# Variants of a nanobody against glucose PTS transporter subunit EIIB

The target, glucose PTS transporter subunit EIIB: MTSSVWTAPGSDVKGQSEPSGAHGSAGWSQAHSQRGHAMSKAEKIIAGLGGAGNIVEVEACITRLRTEVKDASLVNEGALKAAGAHGVLAAGTAVQVIVGPEADTLAEDIEDLL

The starting nanobody, numbered sequentially rather than by an antibody scheme: DVQLVESGGGLVQAGGSLRLSCAASGFTLDNSYEYWGRQAPGKGREWVSGILGSDGSTAYASSVKGRFTISRDNAKNTLYLQMNNLKPEDTALYYCARVDLDFDDSDDKLYWGQGTQVTVSS

In silico complex, binder last:
């Protein structure tokens, strides 16, 4: 069996999402200058599914996003893995994106963007 | 019918290493997602690392990436977590979990072990 590890490229090793720091962040100068355009994990997953117009449904199930898309040829598995998916399994237009135990939260974020 | 039993925890000094094992009985299967989680005293559960049974893809929480390695031995039906360069912040009850994935509907099943304690002293 292979335990080959494929780490999503393009991610900095130091976590971007930092829930730390209770908050006292009132517009801090250093982080600002770099990007108003960084895509969230939810936005990257939507793009990997072929864009919002390609998504029919997204539903969380424990550790996966169960999705239905209109055109399976628009789904980009490499982009989904780069967005942080732990794995992608597709059968026709039914696309399962394994994201781990945060699936409920991520599905809500995705639905808010559709 | 599925049991998960963790072992390999213990007391270790900062900078040290431990290897955790999670032996599964009752199953030998490919349609699963297996992961390690941990829970420090007084805190919620935190996902640490996962592996997809179908193709062996792995993922890690940013706090452990580069220090921890998940692996699986299919012949022994055992999940492993190699933990290197341990820090006091890694102190927690470590548990394995297995999700049997039923892609025909939303009927996935989640199984958990009892956990093994890891304590990292400075």
């Amino acid at each position: 069996m292979t335990s080959s590890v494929w780490t999503a490229p393009g991610s900095d090793v130091k976590g971007q999402s930092e829930p730390s720091g209770a908050h006292g962040s009132a517009g801090w100068s250093q982080a600002h200058s770099q990007r108003g355009h960084a895509m969230s994990k939810a936005e990257k997953i939507i793009a990997g599914l072929g864009g919002a117009g390609n998504i029919v449904e997204v539903e969380a199930c424990i550790t996966r996003l169960r999705t239905e898309v209109k055109d399976a040829s628009l789904v980009n598995e490499g982009a989904l893995k780069a967005a942080g998916a732990h794995g992608v399994l597709a059968a026709g237009t039914a696309v399962q994106v394994i994201v781990g135990p945060e699936a409920d939260t991520l599905a809500e974020d995705i639905e808010d963007l559709l | 019918d599925v049991q998960l039993v963790e072992s390999g925890g213990g007391l270790v000094q900062a900078g040290g290493s431990l290897r955790l094992s999670c032996a599964a009985s009752g199953f030998t299967l490919d349609n699963s997602y297996e992961y390690w989680g941990r829970q420090a005293p007084g805190k919620g559960r935190e996902w640490v690392s996962g592996i997809l049974g179908s193709d062996g893809s792995t993922a890690y929480a940013s706090s452990v990436k580069g220090r921890f390695t998940i692996s699986r031995d299919n012949a022994k039906n055992t999940l492993y977590l190699q933990m290197n360069n341990l820090k006091p912040e890694d102190t927690a009850l470590y548990y394995c979990a297995r999700v049997d994935l039923d892609f025909d509907d939303s009927d996935d099943k989640l199984y958990w072990g009892q956990g093994t304690q890891v304590t990292v002293s400075s």

All structures and binding outcomes here are predictions from modeled interfaces, not measurements.

## 1. Y33R + S54Y

With Y33R + S54Y, predicted affinity fell far below that of the starting design, which remained the running best. Binder Y33 had packed against target T63, H86 and I98 and hydrogen-bonded to H86, while S54 only grazed target L89. The variant could not be placed reliably; losing the Y33 ring was a plausible cause.

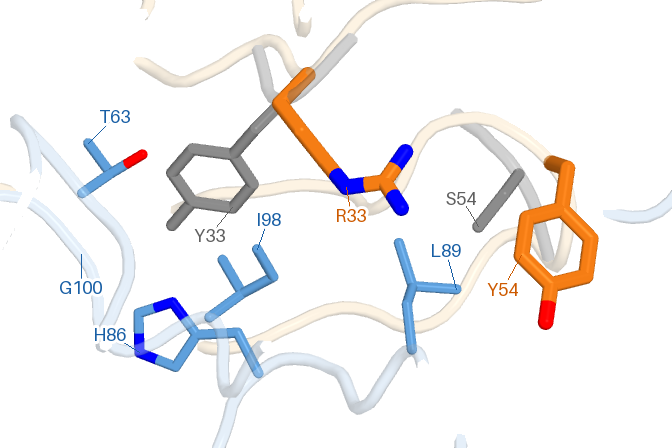
Y33R + S54Y near target T63, H86, L89 and I98, with old side chains gray, new ones orange and target residues blue. Throughout, dashed lines are the polar contacts of just the one model drawn; the text counts only contacts that most of the models share.

## 2. L52K + A59Q

L52K + A59Q came out far behind in the prediction. In CDR2, L52 had rested on target G87 and I98, and A59 on target H86. The new arrangement was uncertain, but long, charged or polar side chains may have suited these close contacts poorly.

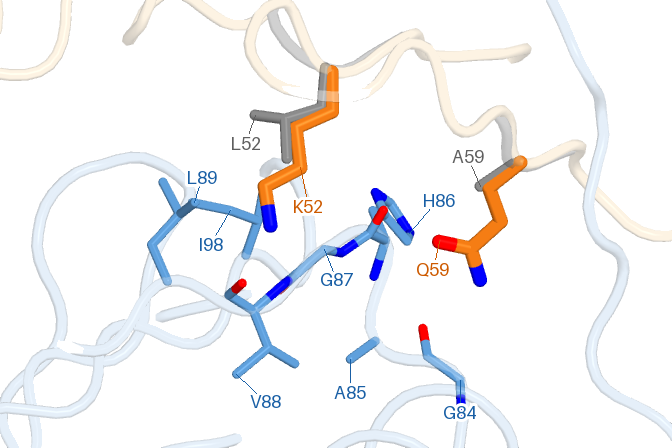
L52K + A59Q near target H86, G87 and I98.

## 3. F103Y + L110D

For F103Y + L110D, predicted binding was much weaker. Binder F103 had lain against target R64, L89 and Q96, and L110 had brushed target I62. Without a dependable model, either the added hydroxyl or a charge beside that nonpolar isoleucine could have been responsible.

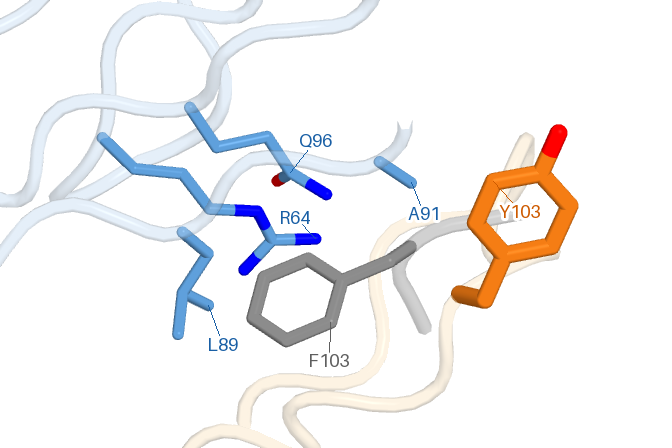
F103Y near target R64, L89 and Q96.

## 4. Y33N + T58I

Y33N + T58I sharply lowered predicted affinity and left the binding geometry unresolved. Binder T58 had made no consistent target contact, so suspicion fell on position 33, where asparagine probably could not span target T63, H86 and I98 as tyrosine had.

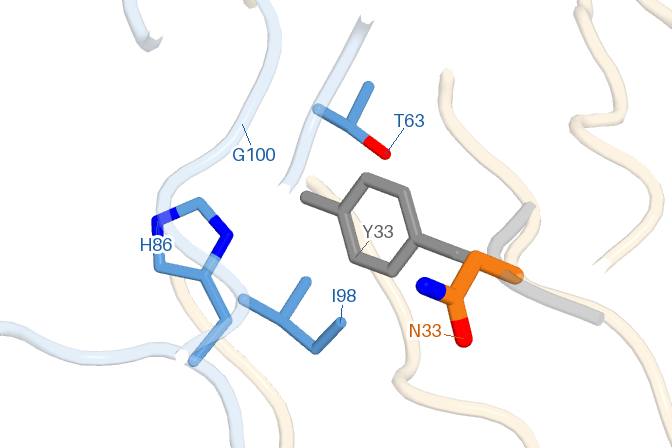
Y33N near target T63, H86 and I98.

## 5. F103Y + D108L

F103Y + D108L came out behind in the prediction. Binder D108 had packed against target C61 and I62 and formed a salt bridge with R64. The new contacts were uncertain, but leucine cannot supply that charge pairing. F103Y may also have contributed.

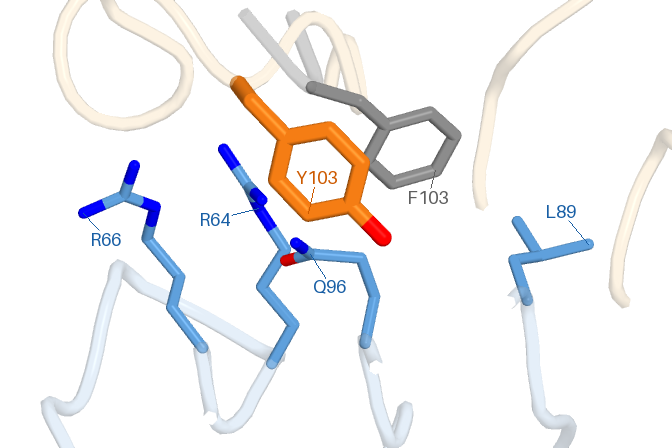
F103Y near target R64, R66, L89 and Q96.

## 6. Y35H + D55Q

With Y35H + D55Q, predicted binding was far weaker, and no trustworthy placement emerged. Binder Y35 had lightly touched target T63 and P101, while D55 had formed a salt bridge with target K81. Neutralizing the acid or shrinking the ring might explain the loss.

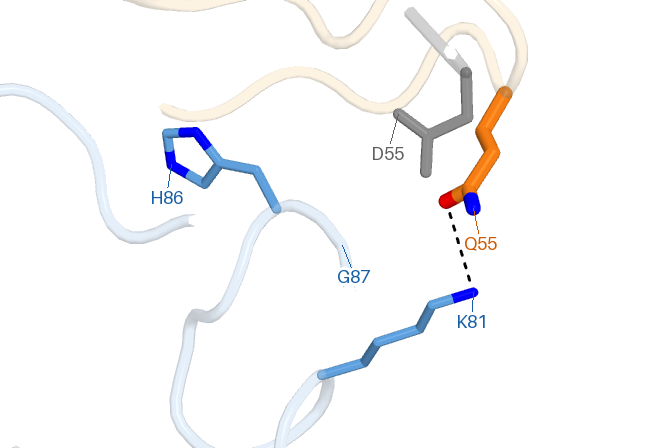
D55Q near target K81, H86 and G87.

## 7. S106Y + D108E

S106Y + D108E left predicted affinity about level, so the starting design remained the running best. Binder Y106 packed against target R66 as serine had. E108 kept aspartate's packing and its salt bridge to target R64, adding hydrogen bonds to T63 and the backbone of I62 and T63. Binder F103 also reached target A94. These extra contacts brought no evident benefit.

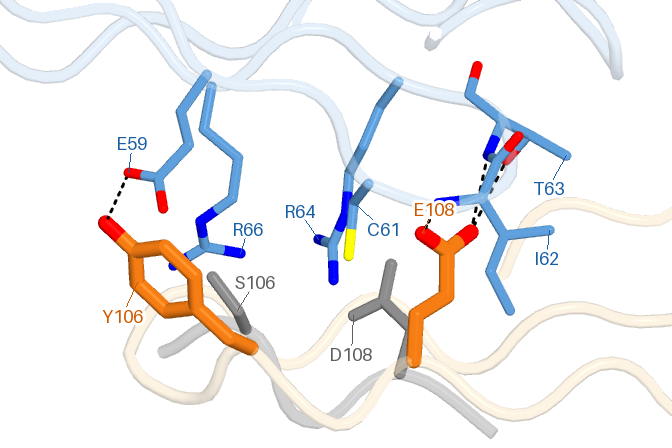
S106Y + D108E near target C61, I62, T63, R64 and R66.

## 8. S54P + F103S

S54P + F103S came out ahead in the prediction and became the running best. Binder P54 packed against target L89, which serine had only skimmed, while S103 held none of phenylalanine's contacts steadily. The nanobody shifted: a backbone hydrogen bond to target R64 passed from binder D102 to L101, and D55 lost its salt bridge to target K81. Proline's rigid, nonpolar ring may have helped, though neither mutation was tested alone.

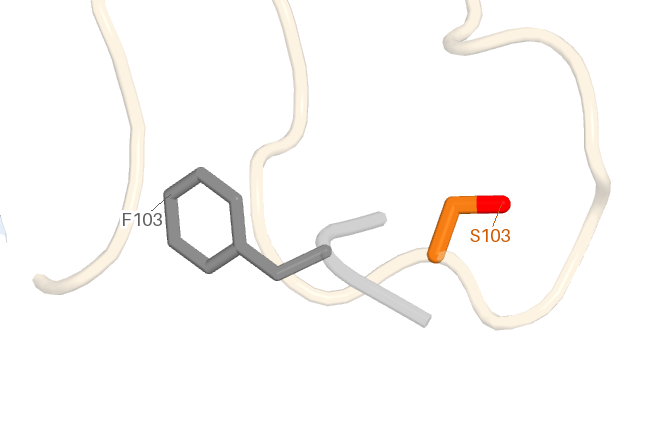
F103S, with the old binder laid onto the new pose and no target residue close enough to draw.

## 9. E34M + P54G

Predicted affinity fell steeply with E34M + P54G. Binder E34 had lacked any lasting target contact, whereas P54 had leaned on target L89. The complex was poorly defined, but glycine plausibly gave up that packing and loosened CDR2.

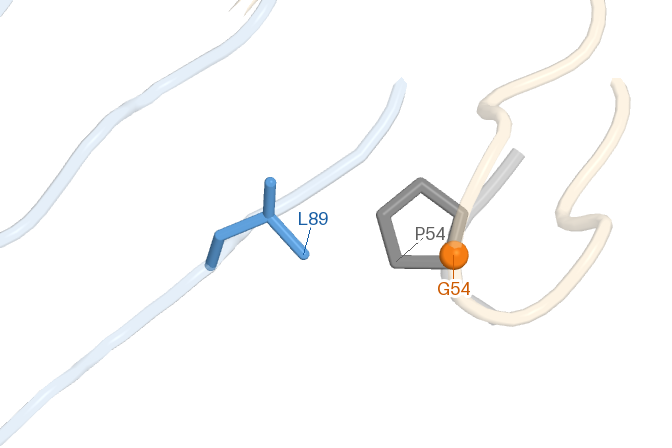
P54G near target L89.

## 10. L101F + S106H

With L101F + S106H, predicted binding was stronger, and both mutations were carried forward. Binder F101 kept leucine's packing against target R64 and also reached I98, while the backbone hydrogen bond to R64 returned to binder D102. H106 packed against and hydrogen-bonded to target R66, where S106 had no longer held a steady contact. Broader coverage by either ring could explain the gain.

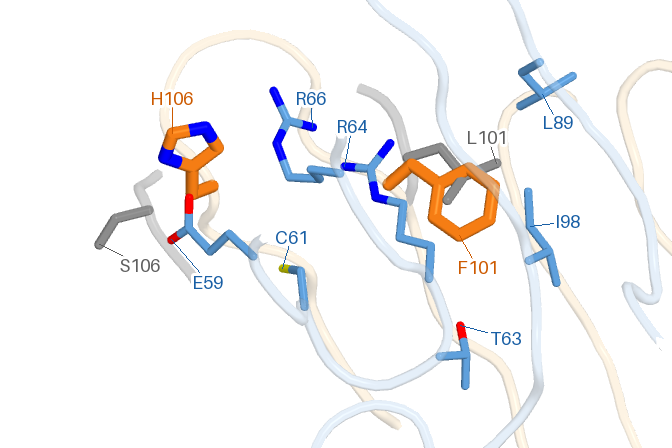
L101F + S106H near target R64, R66 and I98.

## 11. S103Q + H106Y

S103Q + H106Y roughly tied with the running best in the prediction and was not kept. Binder S103 had grazed target R66, and glutamine found no stable partner. Y106 preserved histidine's interactions with target R66 and added packing against C61, apparently to little effect.

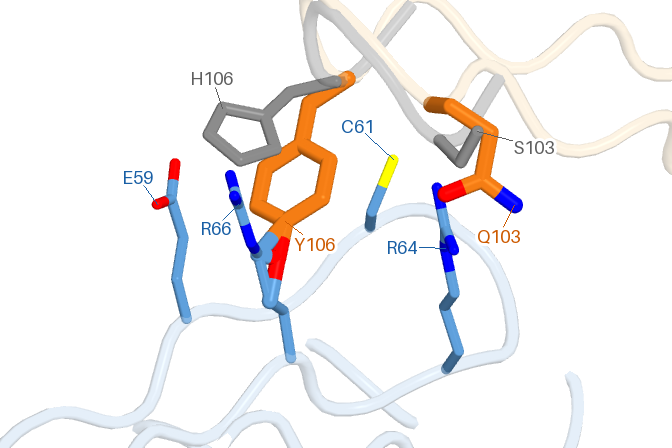
S103Q + H106Y near target C61, R64 and R66.

## 12. Y33T + V99L

Y33T + V99L finished far behind in the prediction, with no reliable geometry. Threonine probably could not replace the tyrosine ring against target T63, H86 and I98. Binder V99 had sat against target I62 and T63, where the larger leucine may have been crowded.

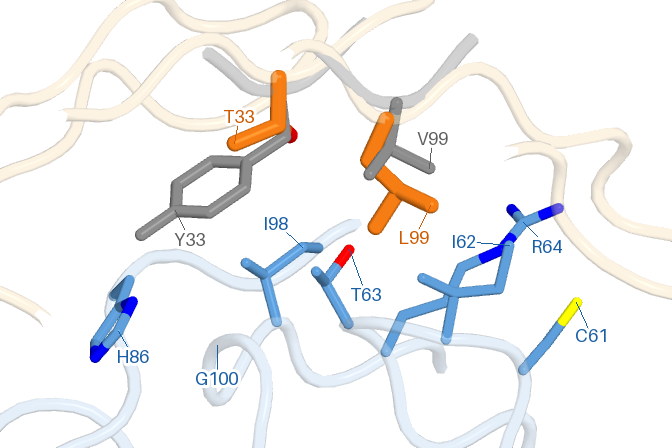
Y33T + V99L near target I62, T63, H86 and I98.

## 13. S57N + V99I

S57N + V99I made predicted binding much weaker. Binder S57 had only brushed target K81 and H86. Isoleucine, like leucine, adds a carbon at position 99, hinting at limited room beside target I62 and T63, but the model was too uncertain to confirm this.

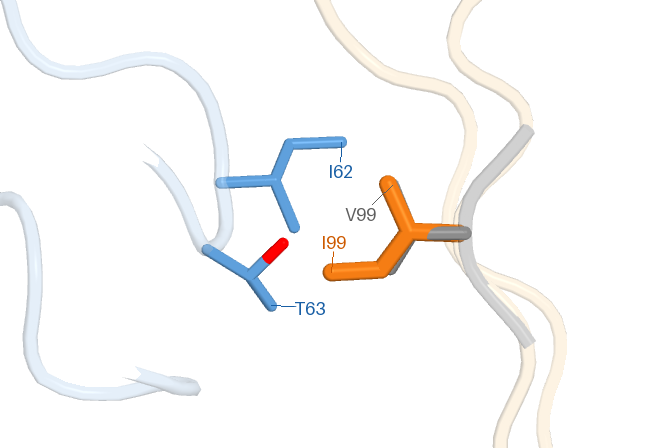
V99I near target I62 and T63.

## 14. Y33N + A59S

Predicted affinity dropped heavily with Y33N + A59S. Both original binder residues had packed against target H86, and tyrosine had also hydrogen-bonded to it. The replacements could not be positioned with confidence, but they probably offered that histidine less nonpolar surface.

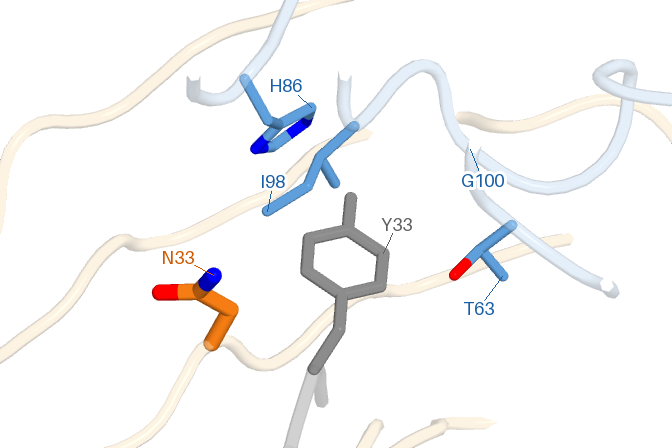
Y33N near target T63, H86, I98 and G100.

## 15. Y35V + D108W

Y35V + D108W trailed the running best by a wide margin in the prediction, its contacts unresolved. Binder Y35 by then packed against target P101, which valine might not reach. Tryptophan removed the charge paired with target R64 and may have crowded C61 and I62.

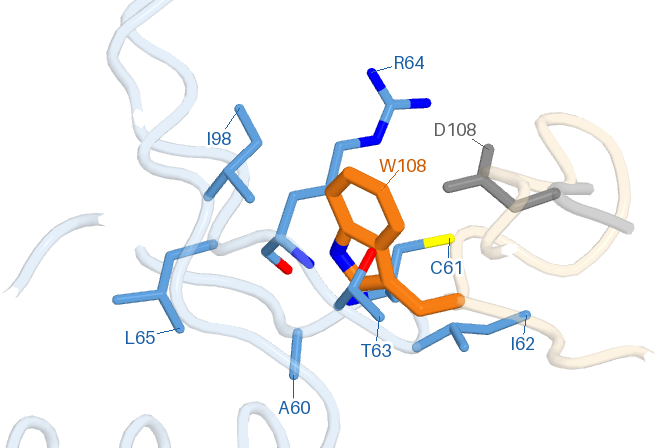
D108W near target C61, I62 and R64.

## 16. D102S + H106S

With D102S + H106S, predicted affinity rose, giving a new running best. Binder S102 retained the backbone hydrogen bond to target R64. S106 traded histidine's contacts with target R66 for a backbone hydrogen bond, and binder D104 gained one to R66 too. Smaller side chains may have let CDR3 settle along these arginines.

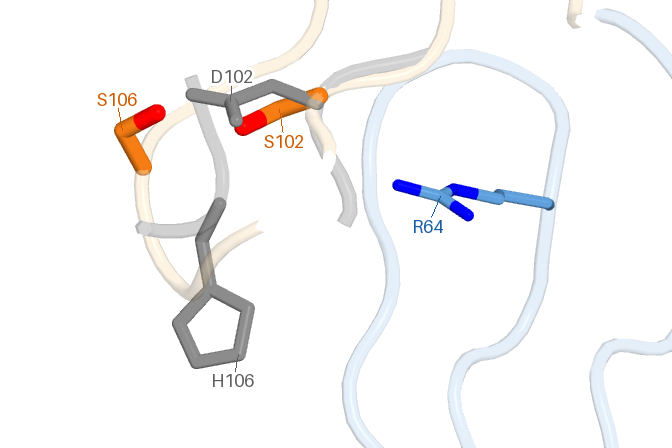
D102S + H106S near target R64.

## 17. P54G + L110E

For P54G + L110E, predicted binding was far weaker, and the running best stood. Binder P54 and L110 had packed against target L89 and I62, respectively. No dependable complex emerged, plausibly because glycine and charged glutamate undermined both hydrophobic contacts.

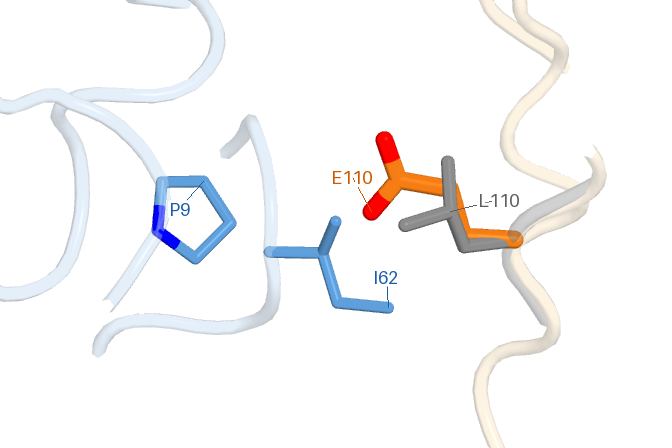
L110E near target P9 and I62.

## What this target wants from a binder

The overall best was variant 16, far ahead of the start in the prediction, with a moderately confident interface. It carried S54P + L101F + D102S + F103S, position 106 having returned to serine.

Its sequence: DVQLVESGGGLVQAGGSLRLSCAASGFTLDNSYEYWGRQAPGKGREWVSGILGPDGSTAYASSVKGRFTISRDNAKNTLYLQMNNLKPEDTALYYCARVDFSSDDSDDKLYWGQGTQVTVSS

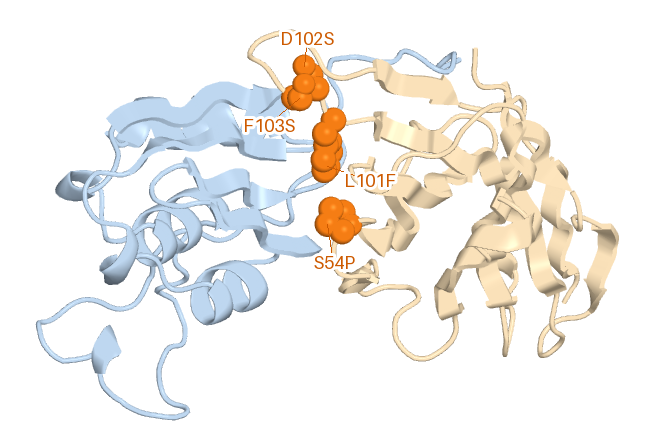
The final complex, with the target pale blue, the binder pale orange and side chains that differ from the start as orange spheres.

Because mutations came in pairs, preferences at single positions remain inferences. The predictions favored aromatic and nonpolar cover of the target's strands: binder Y33 on H86 and I98, L52 and P54 on L89, F101 on R64 and I98, and W47 and a small A59 on H86. On the target's loops, they favored binder V99 and L110 against I62, and Y35 against P101. Framework R45, Y95 and W112 met target W6 but were never varied.

Target R64 and R66 were best served by an acid at binder position 108, paired with R64, and by backbone hydrogen bonds involving binder S102, D104, D105 and S106. Position 106 tolerated several side chains, and the salt bridge to target K81 was dispensable in the shifted pose.

The predictions disfavored variants that replaced binder Y33 or Y35, enlarged V99, put glycine at 54, placed a charge at 52 or 110, or removed the acid at 108.